# A nanobody against a clostridial cofactor biosynthesis protein

We start with a 115-residue nanobody, its three CDR loops resting against the strands, loops and a helix of our target, a dinitrogenase iron-molybdenum cofactor biosynthesis domain-containing protein from Clostridia.

The target, possibly a single domain: MKIAISSLDCGLDSKIDPRFGRAKFIVCYDSNTTDIECIDNSKNYNAVQGAGIKTAELVVQKNCDIVISGYLGPKAFNALNNANVKCYQKDSGTIAEAISEYEAGALSESTQANAKGHW

The starting nanobody: QVQLVESGGALVQPGGSLRLSCAASGFTFSVYIARWYRQAPGKEREWVAGMLSPDDLTSYEDSVKGRFTISRDDARNTVYLQMNSLKPEDTAVYYCNVYHSEQYWGQGTQVTVSS

Computed backbone of the complex, before any changes:
Amino acid sequence: MKIAISSLDCGLDSKIDPRFGRAKFIVCYDSNTTDIECIDNSKNYNAVQGAGIKTAELVVQKNCDIVISGYLGPKAFNALNNANVKCYQKDSGTIAEAISEYEAGALSESTQANAKGHW
Amino acid sequence: QVQLVESGGALVQPGGSLRLSCAASGFTFSVYIARWYRQAPGKEREWVAGMLSPDDLTSYEDSVKGRFTISRDDARNTVYLQMNSLKPEDTAVYYCNVYHSEQYWGQGTQVTVSS
Repeated sequence: MKIAISSLDCGLDSKIDPRFGRAKFIVCYDSNTTDIECIDNSKNYNAVQGAGIKTAELVVQKNCDIVISGYLGPKAFNALNNANVKCYQKDSGTIAEAISEYEAGALSESTQANAKGHW
Repeated sequence: QVQLVESGGALVQPGGSLRLSCAASGFTFSVYIARWYRQAPGKEREWVAGMLSPDDLTSYEDSVKGRFTISRDDARNTVYLQMNSLKPEDTAVYYCNVYHSEQYWGQGTQVTVSS
């Protein structure tokens, strides 16, 4: 199971960036091998338009099975959903907490886009 | 500067046990992923076990499940691999790996399982 998390920085104690499309980093964790990759998302972070879709494409390219973030715009959510990437909501806390809470079944699945604060 | 030093590798008979240690310096053990890898002569390095602190979520490669246990001792800043029911195919150099914000590797310790 590969888990993508929108992040302010690369460390396990780094804070989640609740804005999926504008996160500077995407952290990908493989729960089967404990492998972890911190991906620089600065090109999408700085994009004039379409940052959410481009960030979703990055997540799909990395073969992630789920996304953990706070806020997803409609285009990003639809792109992830069309690629069978499930989205779970967490808008605060650390990367390590996000992983642990997902594995414990403590996160709610997002059923539609929720771009609060992204407009 | 983060440093990792493995120890505990030895020659043991099949069915024996060993405990490997990975002593860390240059950071505190608060939030990290600890892993053990191994590499037999002429083979690729393979992942063996991993643990996410603080909840100690563990995962194991299928061939070692039930025989090997990864653990930690925060007071000693050390990660362990307890290896039980050792088999000749467990013969390898064992490497410690730690991730906090980037990966760090030790130099390895040799484990040989032979009659």

Numbering runs sequentially along each chain, without an antibody scheme. The binder's Val31, Ile33 and Tyr99 gather around target Leu12, whose backbone pairs with binder His100. The binder's Arg35 and Trp47 hydrogen-bond to target Thr34, while its Leu52, Asp55 and Leu57 face the helix. All the structures and outcomes here are computed predictions, not measurements.

1. If we put tyrosine in place of Ile33, binding is probably badly compromised. The isoleucine nestles among target Leu12, Tyr29 and Ile36, whereas the mutant cannot be placed reliably. The ring may be too big for that space.

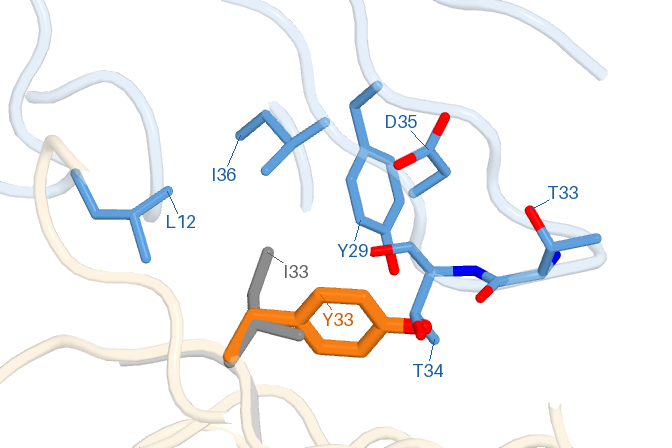
Tyrosine (orange) in place of Ile33 (gray), overlaid on the earlier pose, with target residues including Leu12, Tyr29 and Ile36 in blue. The close-ups each come from a single predicted structure, whose polar contacts are dashed; the text counts only contacts that most of the models share.

2. Modelling isoleucine in place of Leu52, with phenylalanine in place of Tyr99, suggests poorer binding. Both keep their hydrophobic partners, but position 99 loses its hydrogen bond to the backbone of target Cys10. Either the missing hydroxyl or the altered branching at 52 could be responsible.

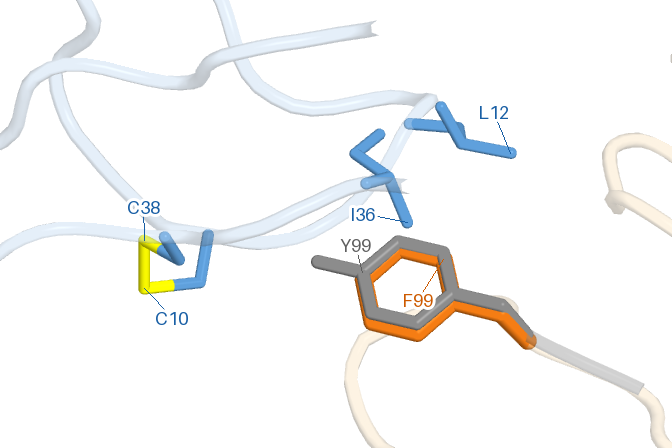
Phenylalanine in place of Tyr99, beside target Cys10, Leu12 and Ile36.

3. It would seem that asparagine in place of Leu52 leaves predicted affinity far lower. Leucine lies against target Ile99, and this mutant finds no convincing position. A polar amide presumably suits that greasy neighbour poorly.

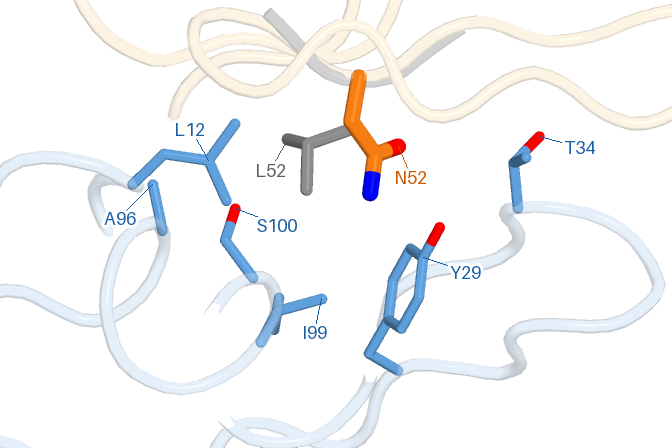
Asparagine in place of Leu52, overlaid on the earlier pose near target Tyr29 and Ile99.

4. The mutant with phenylalanine in place of Tyr32 and serine in place of Leu57 is predicted to bind more strongly, and becomes our working design. Position 32 still only grazes target Leu12, while 57 largely withdraws from target Ser100 and Glu103. Binder Arg35 gains contact with target Thr34 and a salt bridge to Asp35, as binder Ser59 loses its bond to target Asn32. The interface may be resettling, but we can't credit either substitution alone.

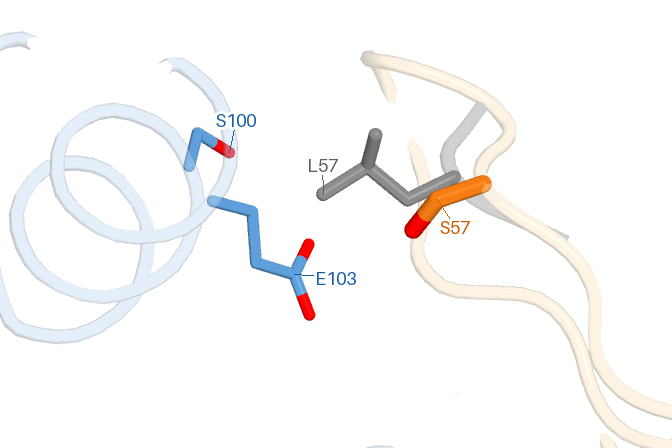
Serine in place of Leu57, beside target Ser100 and Glu103.

5. Leucine in place of Gly50: a large predicted impairment. Glycine just brushes target Thr34, and the mutant has no dependable placement, so there may be little room for a side chain.

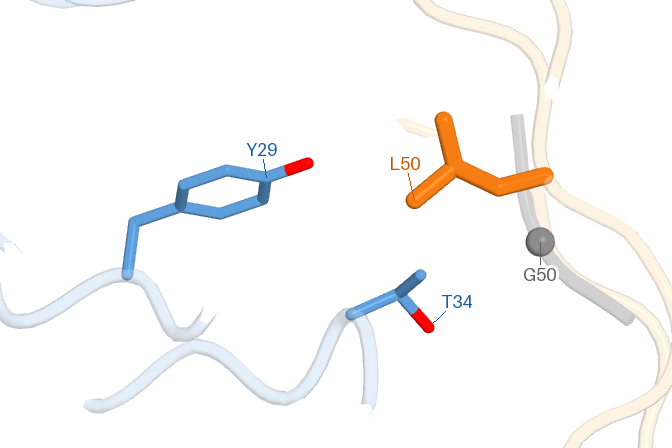
Leucine in place of Gly50, beside target Tyr29 and Thr34.

6. With serine in place of Ile33 and isoleucine in place of Tyr99, predicted binding worsens sharply. Both original residues cover target Leu12 and Ile36, and no clear arrangement emerges without them. Shrinking both plausibly removes too much hydrophobic surface.

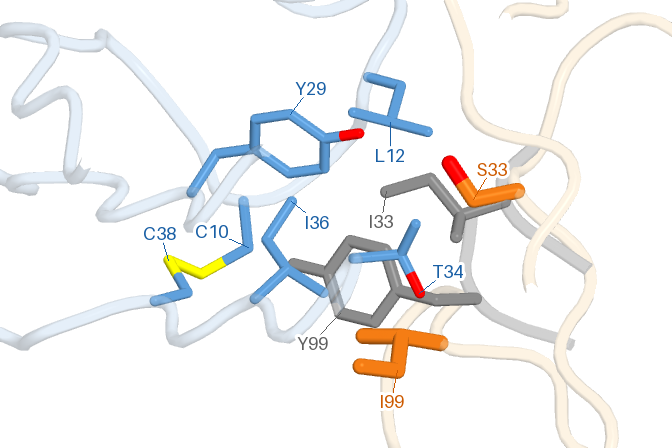
Serine in place of Ile33 and isoleucine in place of Tyr99, overlaid on the earlier pose near target Leu12 and Ile36.

7. If we put lysine in place of Ser59, binding is expected to improve. Lysine keeps the hydrogen bond that serine now makes to the backbone of target Ser31, lies along Thr34 and forms a salt bridge with Glu103. Its reach and positive charge both seem useful, and we carry it forward.

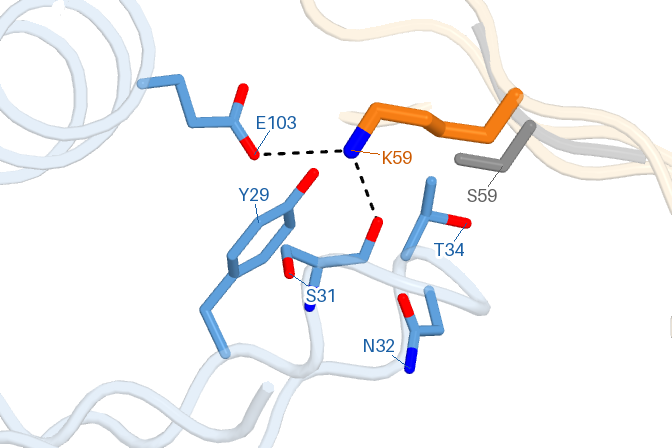
Lysine in place of Ser59, beside target Ser31, Thr34 and Glu103.

8. Modelling histidine in place of Gly50, asparagine in place of Lys59 and phenylalanine in place of His100 suggests far poorer binding. The placement becomes uncertain. We remove side chains that bond to target Glu103 and Asp13, and again add bulk at 50, any of which could hurt.

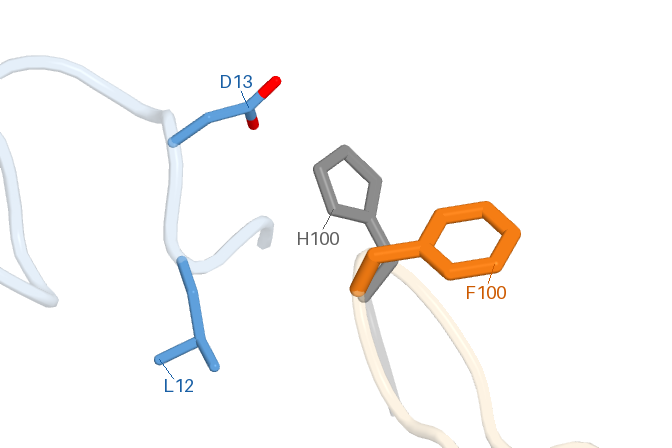
Phenylalanine in place of His100, beside target Leu12 and Asp13.

9. It would seem that tryptophan in place of Phe32 leaves computed affinity lower. Either ring only skims target Leu12, so the contacts don't explain the loss.

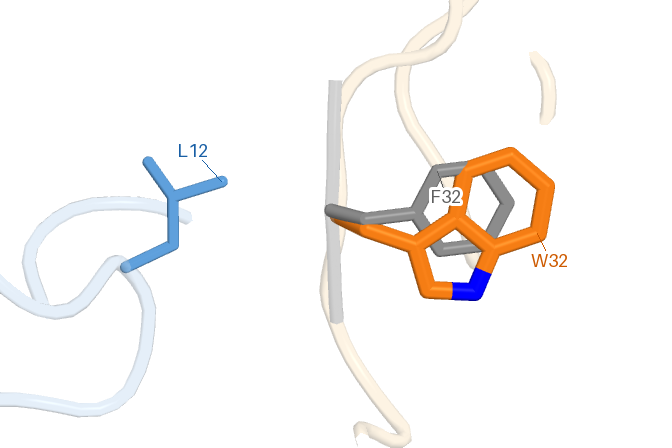
Tryptophan in place of Phe32, beside target Leu12.

10. The mutant with phenylalanine in place of Arg35 and asparagine in place of Lys59 is predicted to bind much less strongly. The original pair form salt bridges with target Asp35 and Glu103, respectively. Losing both charges may be why no trustworthy complex emerges, though we can't separate their effects.

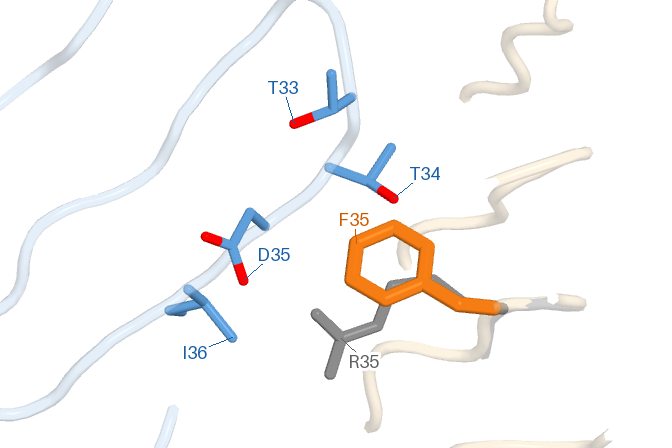
Phenylalanine in place of Arg35, overlaid on the earlier pose near target Thr34 and Asp35.

11. Serine in place of Val31, valine in place of Pro54 and tryptophan in place of Tyr99: a predicted improvement. Serine stays against target Leu12 and adds hydrogen bonding to Asp13, as does binder Ser30. Valine reaches target Ala96, where proline had no steady partner. Tryptophan gives up the bond to target Cys10 but covers Gly11 as well as Leu12 and Ile36. Binder Ser101 and Gln103 lose their contacts with target Cys10 and Ile36. All three substitutions enter the working design, their individual contributions unknown.

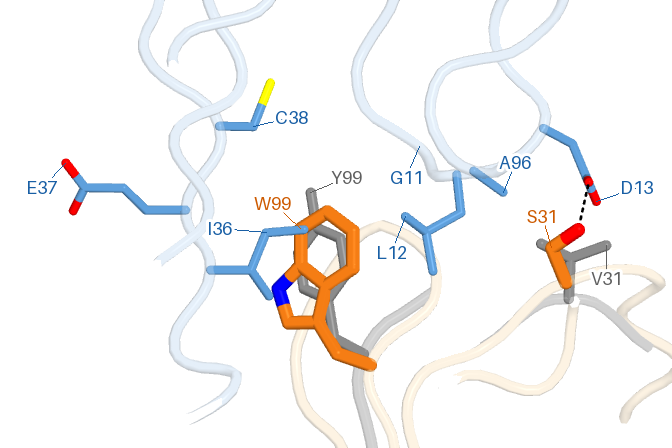
Tryptophan in place of Tyr99 and serine in place of Val31, beside target Gly11, Leu12, Asp13 and Ile36.

12. With tryptophan in place of Phe32 and leucine in place of Ile33, predicted binding roughly holds. Position 32 stays peripheral, while leucine trades target Leu12 for Thr34 and keeps Tyr29 and Ile36. The working design stays as it is.

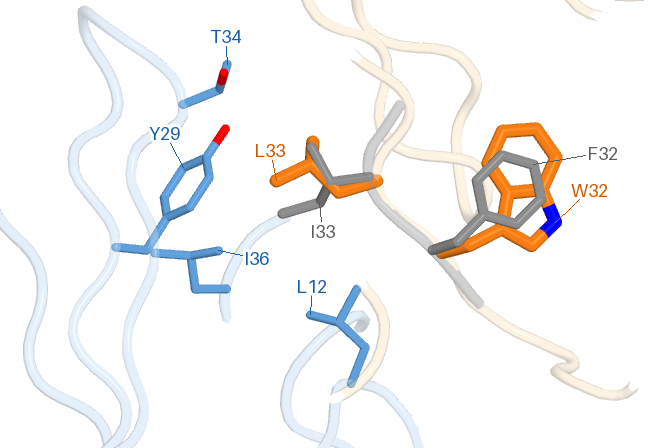
Tryptophan in place of Phe32 and leucine in place of Ile33, beside target Leu12, Tyr29, Thr34 and Ile36.

13. If we put leucine in place of Ile33 and arginine in place of Glu102, modelled binding is essentially untouched. Leucine makes the same trade. Neither residue at 102 steadily meets the target, which may be why reversing the charge shows little effect.

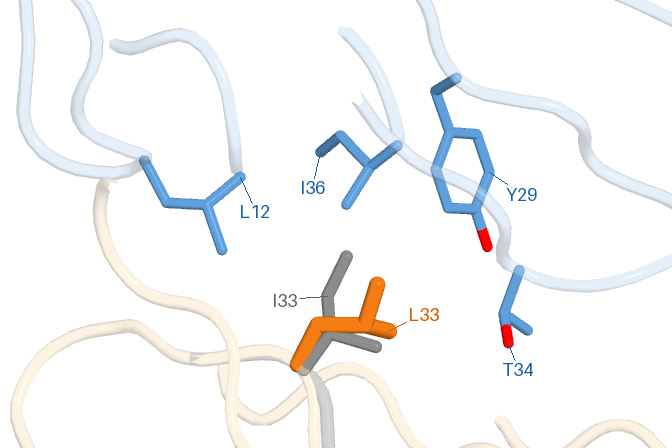
Leucine in place of Ile33, beside target Leu12, Tyr29, Thr34 and Ile36.

14. Modelling arginine in place of Leu52 suggests far poorer binding. Leucine now touches target Tyr29 as well as Ile99, and the mutant has no reliable fit. As with asparagine, a polar group seems unwelcome on this hydrophobic patch.

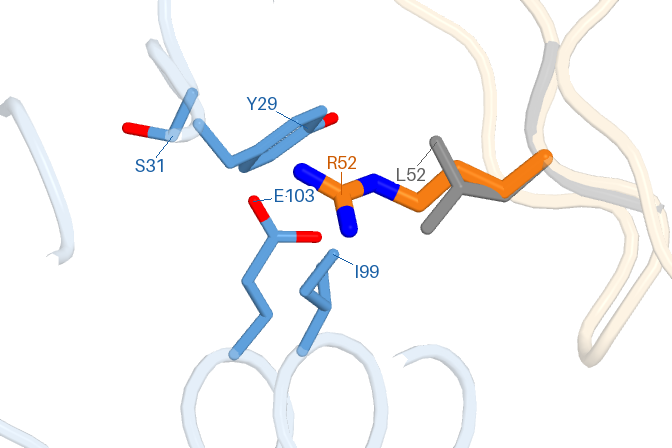
Arginine in place of Leu52, overlaid on the earlier pose near target Tyr29, Ile99 and Glu103.

15. It would seem that tryptophan in place of Phe32, leucine in place of Ile33 and asparagine in place of Gln103 leave predicted affinity about where it was. Leucine meets target Thr34 and Ile36 but lets go of Leu12 and Tyr29. Position 32 remains marginal, and 103 has no steady contact before or after.

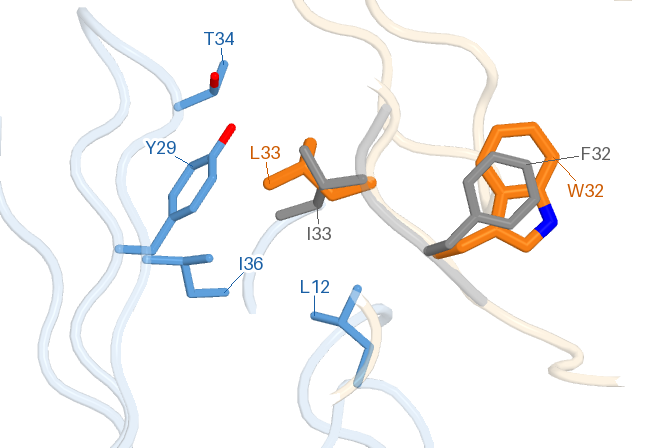
Leucine in place of Ile33 and tryptophan in place of Phe32, near target Leu12, Tyr29, Thr34 and Ile36.

16. The mutant with just leucine in place of Ile33 is expected to bind about as strongly. Leucine again swaps target Leu12 for Thr34. Binder Ser30 and Trp47 gain contacts with target Asp13 and Thr34, while binder Trp99 loses target Gly11. These shifts apparently cancel, and we keep isoleucine.

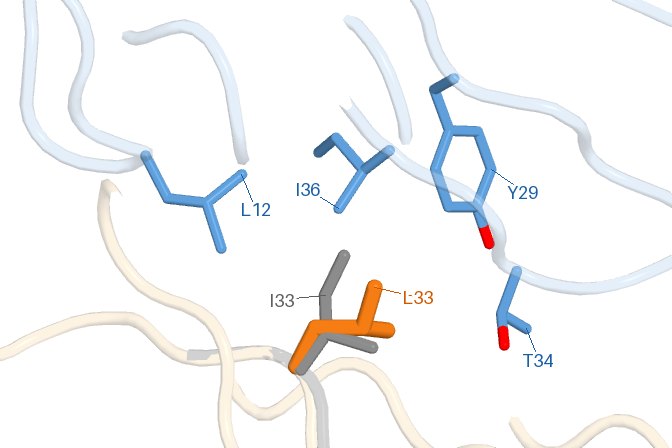
Leucine in place of Ile33, near target Leu12, Tyr29, Thr34 and Ile36.

Our best design is therefore mutant 11, predicted to bind far better than the start, with a confidently modelled interface. It carries Ser31, Phe32, Val54, Ser57, Lys59 and Trp99.

Its sequence: QVQLVESGGALVQPGGSLRLSCAASGFTFSSFIARWYRQAPGKEREWVAGMLSVDDSTKYEDSVKGRFTISRDDARNTVYLQMNSLKPEDTAVYYCNVWHSEQYWGQGTQVTVSS

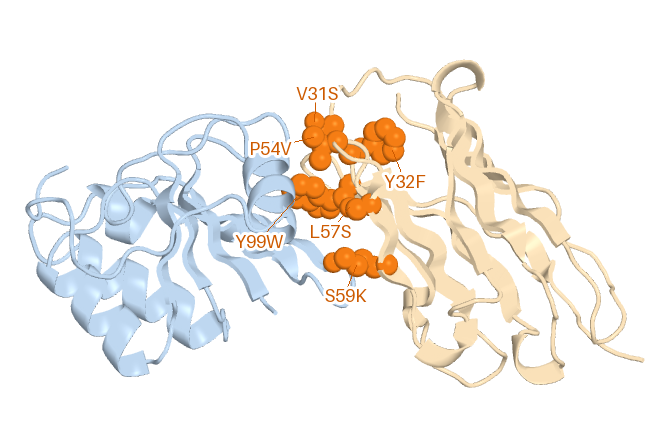
The final complex, with the target pale blue, the binder pale orange and the side chains that differ from the start as orange spheres.

So what does this target want? The predictions favor hydrophobic cover for its Leu12, Tyr29, Ile36 and Ile99, supplied by isoleucine or leucine at binder position 33, leucine at 52 and a large aromatic at 99. Around that core, they favor positive side chains at 35 and 59, near target Asp35 and Glu103, with the clearest evidence for Lys59. Small polar residues at 31 and 57, phenylalanine at 32, valine at 54 and tryptophan at 99 have support only in combinations. Binder Trp47, Asp55 and His100 keep their hydrogen bonds in the final model. The predictions argue against bulk at 50, tyrosine at 33, polar or charged residues at 52, shrinking 33 and 99 together, and removing both positive charges.